Researcher: The target is Csm2, a type III-A CRISPR-associated protein from an unclassified Petrotoga: MLSGEEKTYLINEMKKLMDEHGKKAPKNTQIRKYAATAIKSDCKEEFLNYLHYQIGRASNNDEKTYLMIVLDKLNEIEKRFKSDEMYLKALGLFFGYMARYKKYLDEINHNRNNQKSPANNNYPNKKNFPPNKTNEYGKRR

The starting nanobody, numbered sequentially, is: QVQLQESGGGLVQAGGSLRLSCAASGSGEIIHVMGWYRQAPGKQREFVAISYSGLTSYAGSVKGRFTISRDNAKNTVYLQMNSLEPEDTAVYYCNVIFNTKDYWGQGTQVTVSA

Predicted structure:
Amino acid sequence: MLSGEEKTYLINEMKKLMDEHGKKAPKNTQIRKYAATAIKSDCKEEFLNYLHYQIGRASNNDEKTYLMIVLDKLNEIEKRFKSDEMYLKALGLFFGYMARYKKYLDEINHNRNNQKSPANNNYPNKKNFPPNKTNEYGKRR
Amino acid sequence: QVQLQESGGGLVQAGGSLRLSCAASGSGEIIHVMGWYRQAPGKQREFVAISYSGLTSYAGSVKGRFTISRDNAKNTVYLQMNSLEPEDTAVYYCNVIFNTKDYWGQGTQVTVSA
């Protein structure tokens, strides 16, 4: 079993990664598949081969870039764990934490974009303007 | 702190070639994630290519024409750009990722004339 200190380390490393690169991350359902696959793997090479496959099939360059950054981080995490068994358990937790944190970040970014939307709610329908379109809100850049 | 030094930009006619270089210093170890982005006037910076160890990926618009490579002993990444087209005109930025942080070069201008 991983200690509380080891779990804190994984959460902190996950947050550093997500805070800097999380916009490139795949959907939560895919990240949870990484967690499940790490837990089911019998050796580190089996899981790393799975991630190499995921890079090859990724639908866009942001996701490919993200997974390469993840692989680099996984090499750093490996230094903390002495066996494939403990490393794979740690990766399961790491990706599980990541999926949870991504959901939080997605909600934060949604709220931030709503606040950054033009507050000019000068919807022309308050007067006699014929078009009644108010979709000037929520534009993302 | 990582410092990046880019070189190799310039003016070239369509169909020509250029090779960009970017040397990283200050890390004290090999940097494994290195890549290239570009920004045309009035557009957002866009992905061009990335390398992680032996893995590479390219934007669709440059695949088959551009080749990323690296020299780990020099912590240097290269972009060989062949069959250049006017739409490749942009400022090209070296990017490395070290300890999770993005580091960016100053950019080098590539101009492709018709």

Where does it sit?

Modeller: On a mainly helical surface. Binder CDR2 covers target Met68 and its neighbours, CDR1 touches Asp72, and CDR3 reaches Glu20, His21 and Lys73. All structures and outcomes here come from computation, not experiment.

Researcher: Does a first candidate with Ile97Gln and Thr100Asn sacrifice binding strength?

Modeller: Yes, predicted strength falls sharply. In CDR3, Ile97 packs against target His21 and Ile69, while Thr100 hydrogen-bonds to Lys73. The candidate has no reliable placement. Making a greasy contact polar may be costly, but either mutation could be responsible.

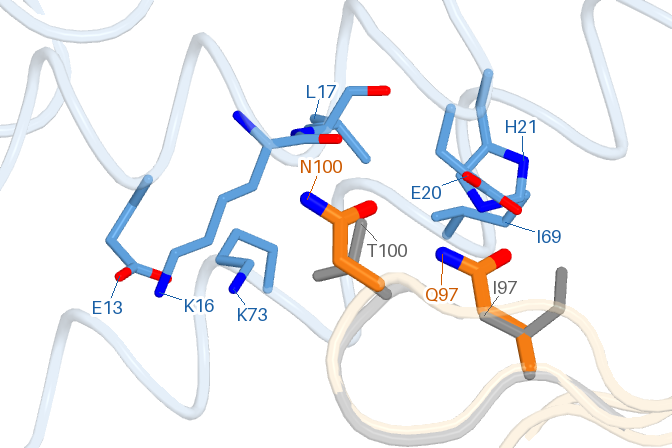
Ile97Gln and Thr100Asn overlaid on the earlier pose near His21, Ile69 and Lys73, with old side chains gray, new ones orange and target residues blue. These views use one predicted model apiece and draw its polar contacts as dashes; the text counts only contacts that most of the models share.

Researcher: Would Thr100Ser alone tighten or loosen the grip?

Modeller: Tighten it, in the prediction, so this becomes the incumbent. Serine keeps the packing on target Lys16 and Leu17, the backbone hydrogen bond to His21 and the bond to Lys73. Shedding a methyl may let the binder settle: the pose shifts, and its Tyr52 gains a hydrogen bond to the target's Leu71 backbone.

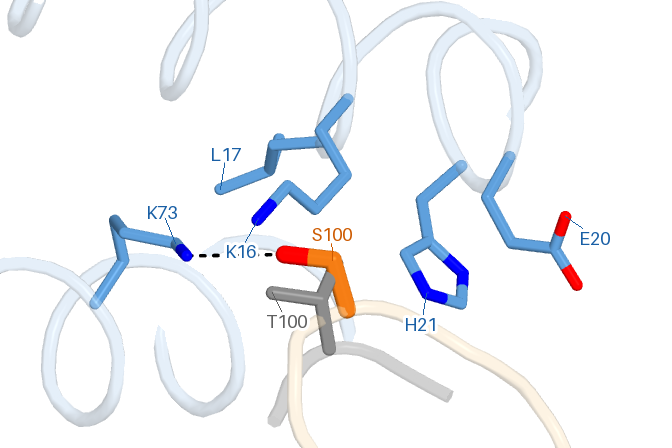
Thr100Ser beside target Lys16, Leu17, His21 and Lys73.

Researcher: Does Tyr52Ala make a better or a worse binder?

Modeller: A worse one, as modelled. This CDR2 tyrosine lies against target Met68, Leu71 and Asp72, hydrogen-bonding to Leu71 and Asn75. Alanine keeps only Met68, and new contacts in the shifted pose apparently cannot compensate.

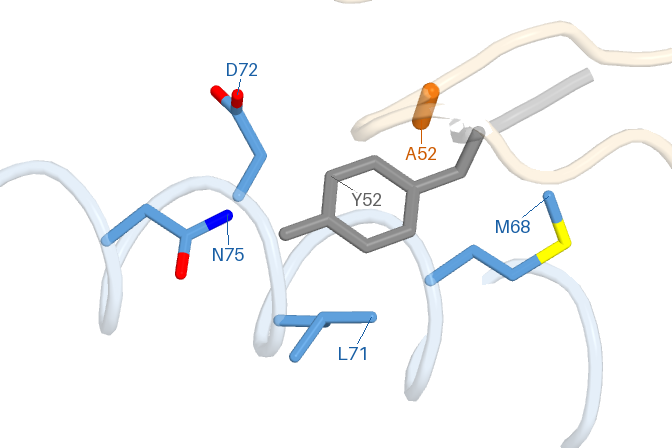
Tyr52Ala beside target Met68, Leu71, Asp72 and Asn75.

Researcher: Does the Ser100Leu, Lys101Ser candidate bind less well than the incumbent?

Modeller: Yes, less well is the prediction. Leucine packs against target Lys73 but has no hydroxyl to bond with it. Position 101 loses its faint contact with Glu20 and His21, and binder Asp102 loses its backbone bond to Glu20. Those lost bonds plausibly explain the drop.

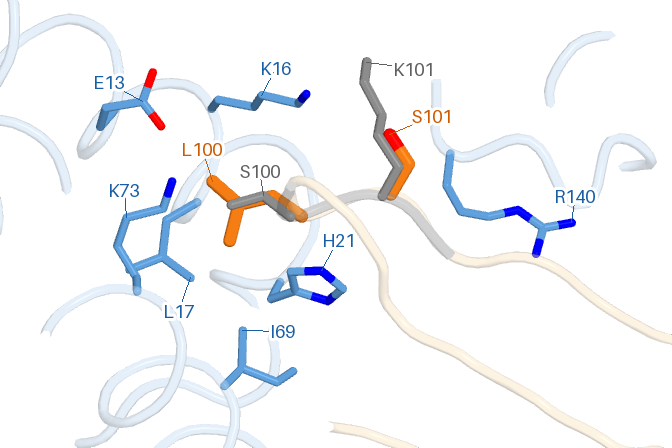
Ser100Leu and Lys101Ser near target Lys16, Leu17, His21 and Lys73.

Researcher: Do Thr56Arg and Asp102Leu strengthen binding?

Modeller: No, computed binding gets much weaker. CDR2's Thr56 grazes target Met68, whereas arginine finds no steady partner. Leucine removes a like-charge pairing with Glu20 and packs on His21, but the backbone bond to Glu20 goes. The shifted pose also sheds CDR1 and CDR2 contacts, so blame is hard to assign.

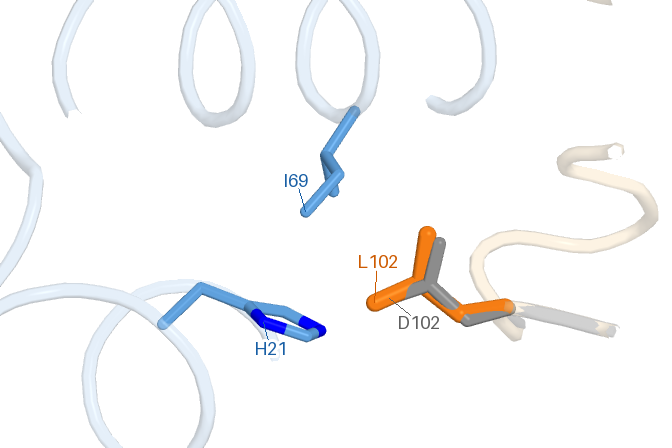
Asp102Leu near target His21 and Ile69, with the old binder overlaid on the new pose.

Researcher: Do Ile50Val and Ala59Thr in CDR2 sacrifice strength?

Modeller: No, predicted strength is preserved, and the incumbent stays. The shorter valine keeps target Met68 but loses Thr65, while position 59 skims Asn61 either way. Binder Tyr52 loses its bond to Leu71, suggesting that bond is dispensable here.

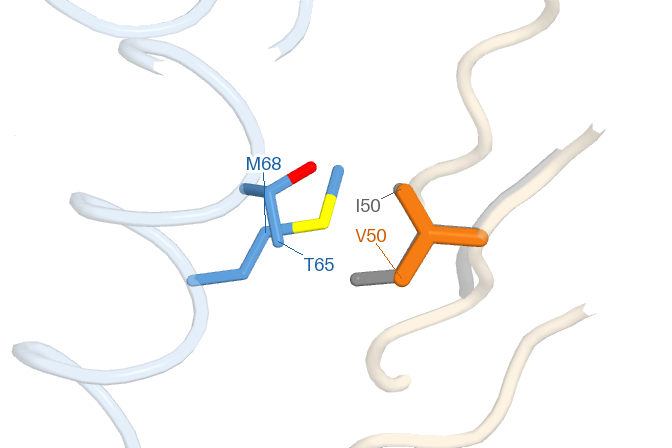
Ile50Val beside target Thr65 and Met68.

Researcher: Would Ser100Tyr with Asp102Met tighten or loosen the grip?

Modeller: Loosen it greatly, as modelled. Tyrosine still bonds to target His21 and Lys73 and adds Glu13, but methionine leaves Glu20 for Thr65 in a different pose. The larger side chains may not fit the original arrangement.

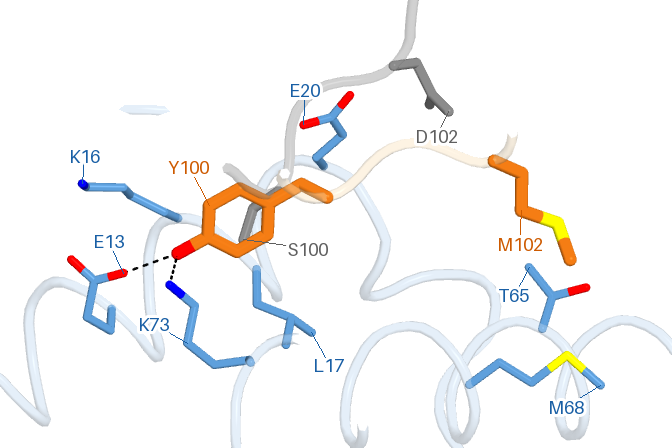
Ser100Tyr and Asp102Met near target Glu13, Glu20, Thr65 and Lys73.

Researcher: Do Tyr58Gly and Asp102Thr make a better or a worse binder?

Modeller: Neither; the prediction is comparable, and the incumbent stands. Position 58 in CDR2 only brushes target Asn61, with or without its ring. Thr102 keeps the backbone bond to Glu20 and replaces the like-charge pairing with another hydrogen bond. That looks helpful, yet the pair brings no net gain.

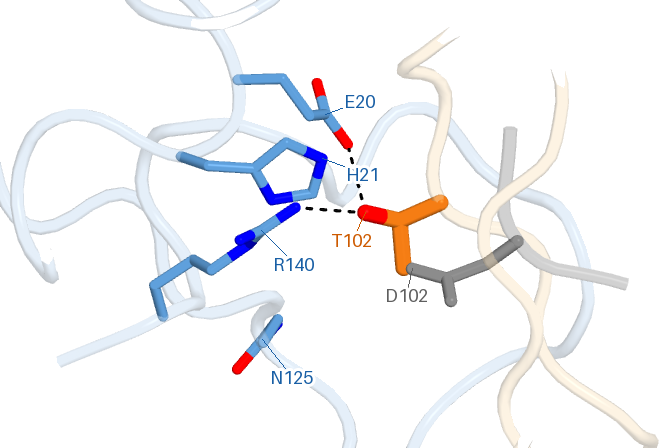
Asp102Thr near target Glu20 and His21.

Researcher: Does the Ser57Ala, Asn99Arg candidate bind less well than the incumbent?

Modeller: No, it is predicted to bind better and takes over. In CDR2, position 57 trades a hydrogen bond to target Asn61 for packing on Lys64, and binder Tyr58's backbone now bonds to Asn61. In CDR3, Asn99 grazes Lys16, whereas arginine lightly meets Lys73 and Glu76, whose negative charge may suit it. Neither mutation can claim the gain alone.

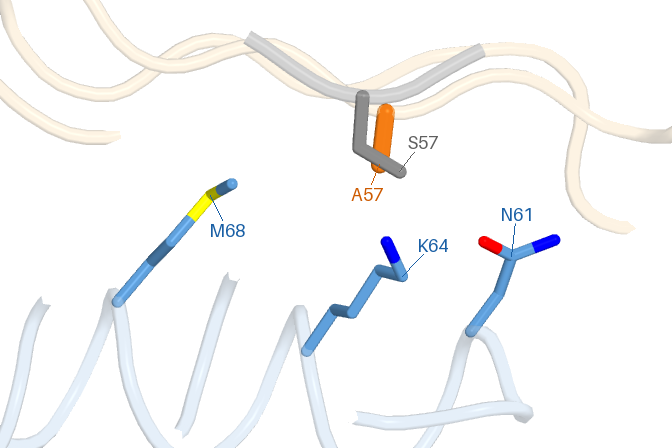
Ser57Ala beside target Asn61, Lys64 and Met68.

Researcher: Do Ser51Glu and Thr56Ile strengthen binding?

Modeller: No, expected binding stays about the same, so neither is kept. Both CDR2 positions merely skim target Met68 before and after, probably too lightly for their chemistry to matter.

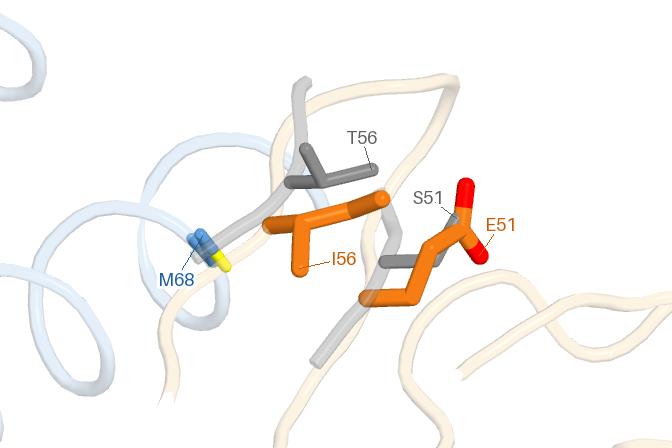
Ser51Glu and Thr56Ile near target Met68.

Researcher: Does Tyr52Ser sacrifice strength?

Modeller: Yes, heavily, in the prediction. Serine packs on target Met68 and bonds to its backbone, but loses Leu71, Asp72 and Asn75 as the pose shifts. Taken with the alanine result, this suggests the ring's reach and surface matter.

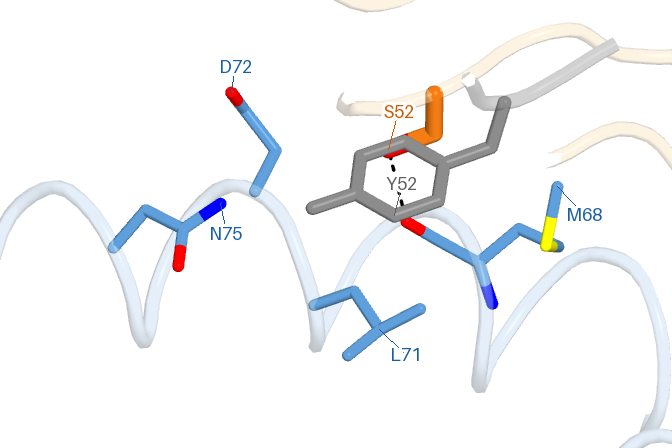
Tyr52Ser beside target Met68, Leu71, Asp72 and Asn75.

Researcher: Would Leu55Gly with Arg99Asn tighten or loosen the grip?

Modeller: The predicted grip loosens drastically. CDR2's Leu55 lightly touches target His52, Ile55, Met68 and Leu71, and Arg99 brushes Lys73 and Glu76; the candidate has no dependable pose. Earlier incumbents carry Asn99, so I suspect the glycine, which removes hydrophobic cover and adds flexibility, though its effect is not isolated.

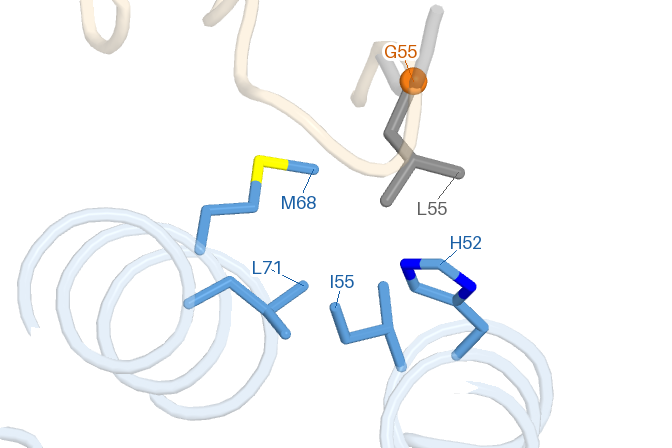
Leu55Gly overlaid on the earlier pose near target His52, Ile55, Met68 and Leu71.

Researcher: Do Tyr58Phe and Tyr103Phe make a better or a worse binder?

Modeller: Neither; they are predicted to be comparable and are not kept. Position 58 bonds to target Asn61 through its backbone, needing no hydroxyl, and position 103 in CDR3 has no lasting target contact either way.

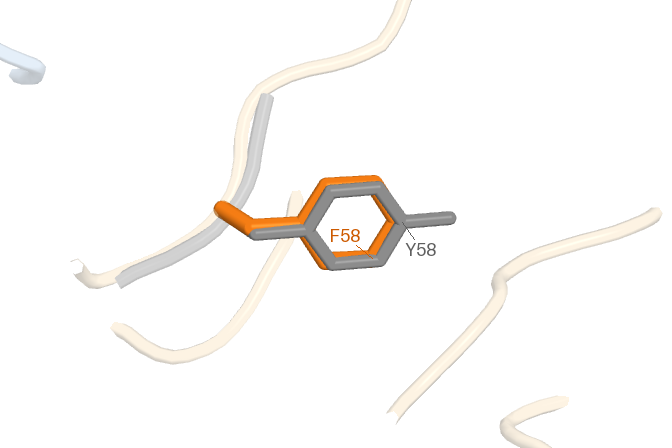
Tyr58Phe, with no target residue close enough to draw.

Researcher: Does the Val33Leu, Ser51Phe candidate bind less well than the incumbent?

Modeller: No, just as well, as computed, leaving the incumbent in place. CDR1's Val33 packs against target Ile69 and Asp72, and leucine adds Met68. Position 51 loses its slight touch on Met68, while binder Tyr52 gains a bond to Asp72's backbone. The extra contacts yield no clear benefit.

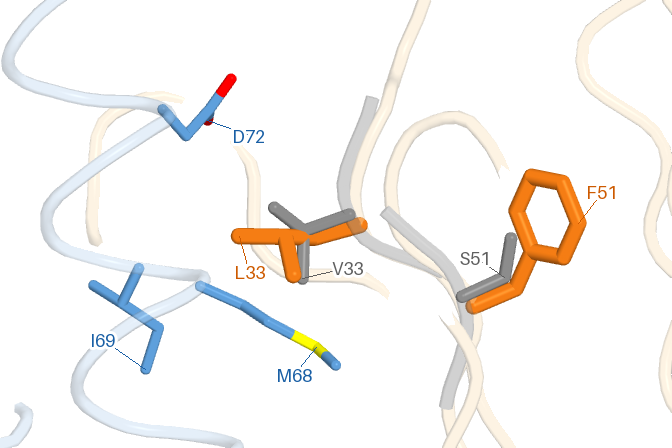
Val33Leu and Ser51Phe near target Met68, Ile69 and Asp72.

Researcher: Does Val33Arg strengthen binding?

Modeller: No, predicted binding is far weaker. Although target Asp72 offers an opposite charge, valine's packing there and on Ile69 gives way to no credible pose. Arginine is probably too long and polar for this spot.

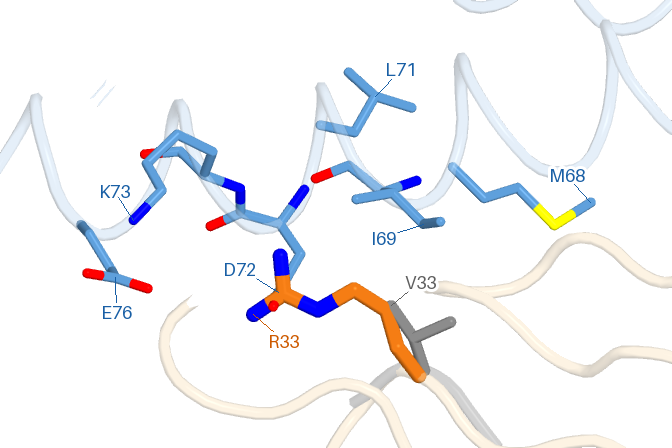
Val33Arg overlaid on the earlier pose near target Met68, Ile69 and Asp72.

Researcher: Does Val33Trp sacrifice strength?

Modeller: Yes, the predicted loss is large, again without a trustworthy pose. Tryptophan is hydrophobic, but presumably too bulky for the space against target Ile69 and Asp72 that accepts valine or leucine.

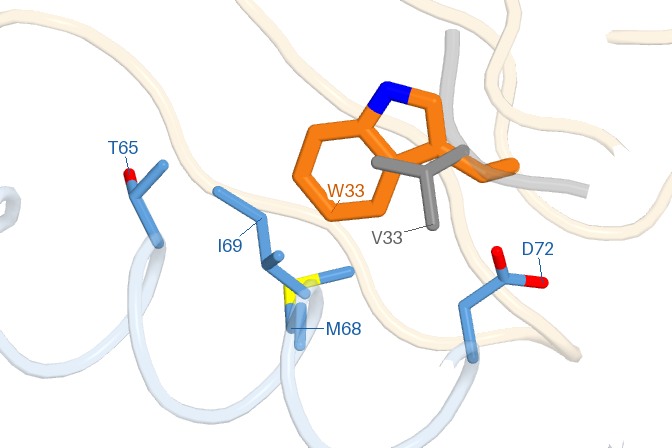
Val33Trp near target Thr65, Met68, Ile69 and Asp72.

Researcher: Which design is best overall?

Modeller: The one carrying Ser57Ala, Asn99Arg and Thr100Ser, predicted to bind far better than the start, with a confidently modelled interface: QVQLQESGGGLVQAGGSLRLSCAASGSGEIIHVMGWYRQAPGKQREFVAISYSGLTAYAGSVKGRFTISRDNAKNTVYLQMNSLEPEDTAVYYCNVIFRSKDYWGQGTQVTVSA

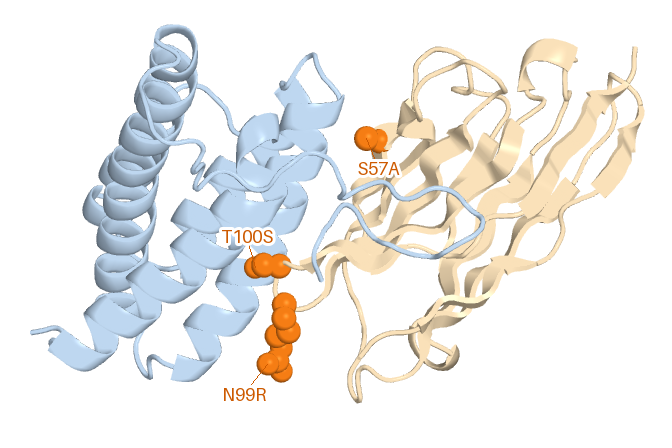
The final complex, with target pale blue, binder pale orange and mutated side chains as orange spheres.

Researcher: What does this target want from a binder?

Modeller: The predictions favor Tyr52 spanning target Met68, Leu71, Asp72 and Asn75, a modest aliphatic residue at binder position 33 against Ile69, and a small hydroxyl-bearing serine at 100 bonding to Lys73. Ala57 and Arg99 are favored as a pair.

Evidence from paired mutations, which is less certain, supports hydrophobic residues at binder positions 50, 55 and 97, and aspartate or threonine at 102, keeping the backbone bond to target Glu20. Positions 51, 58, 59 and 103 look tolerant. The predictions argue against shrinking Tyr52, putting arginine or tryptophan at 33, and probably against large hydrophobic side chains at 100 or 102.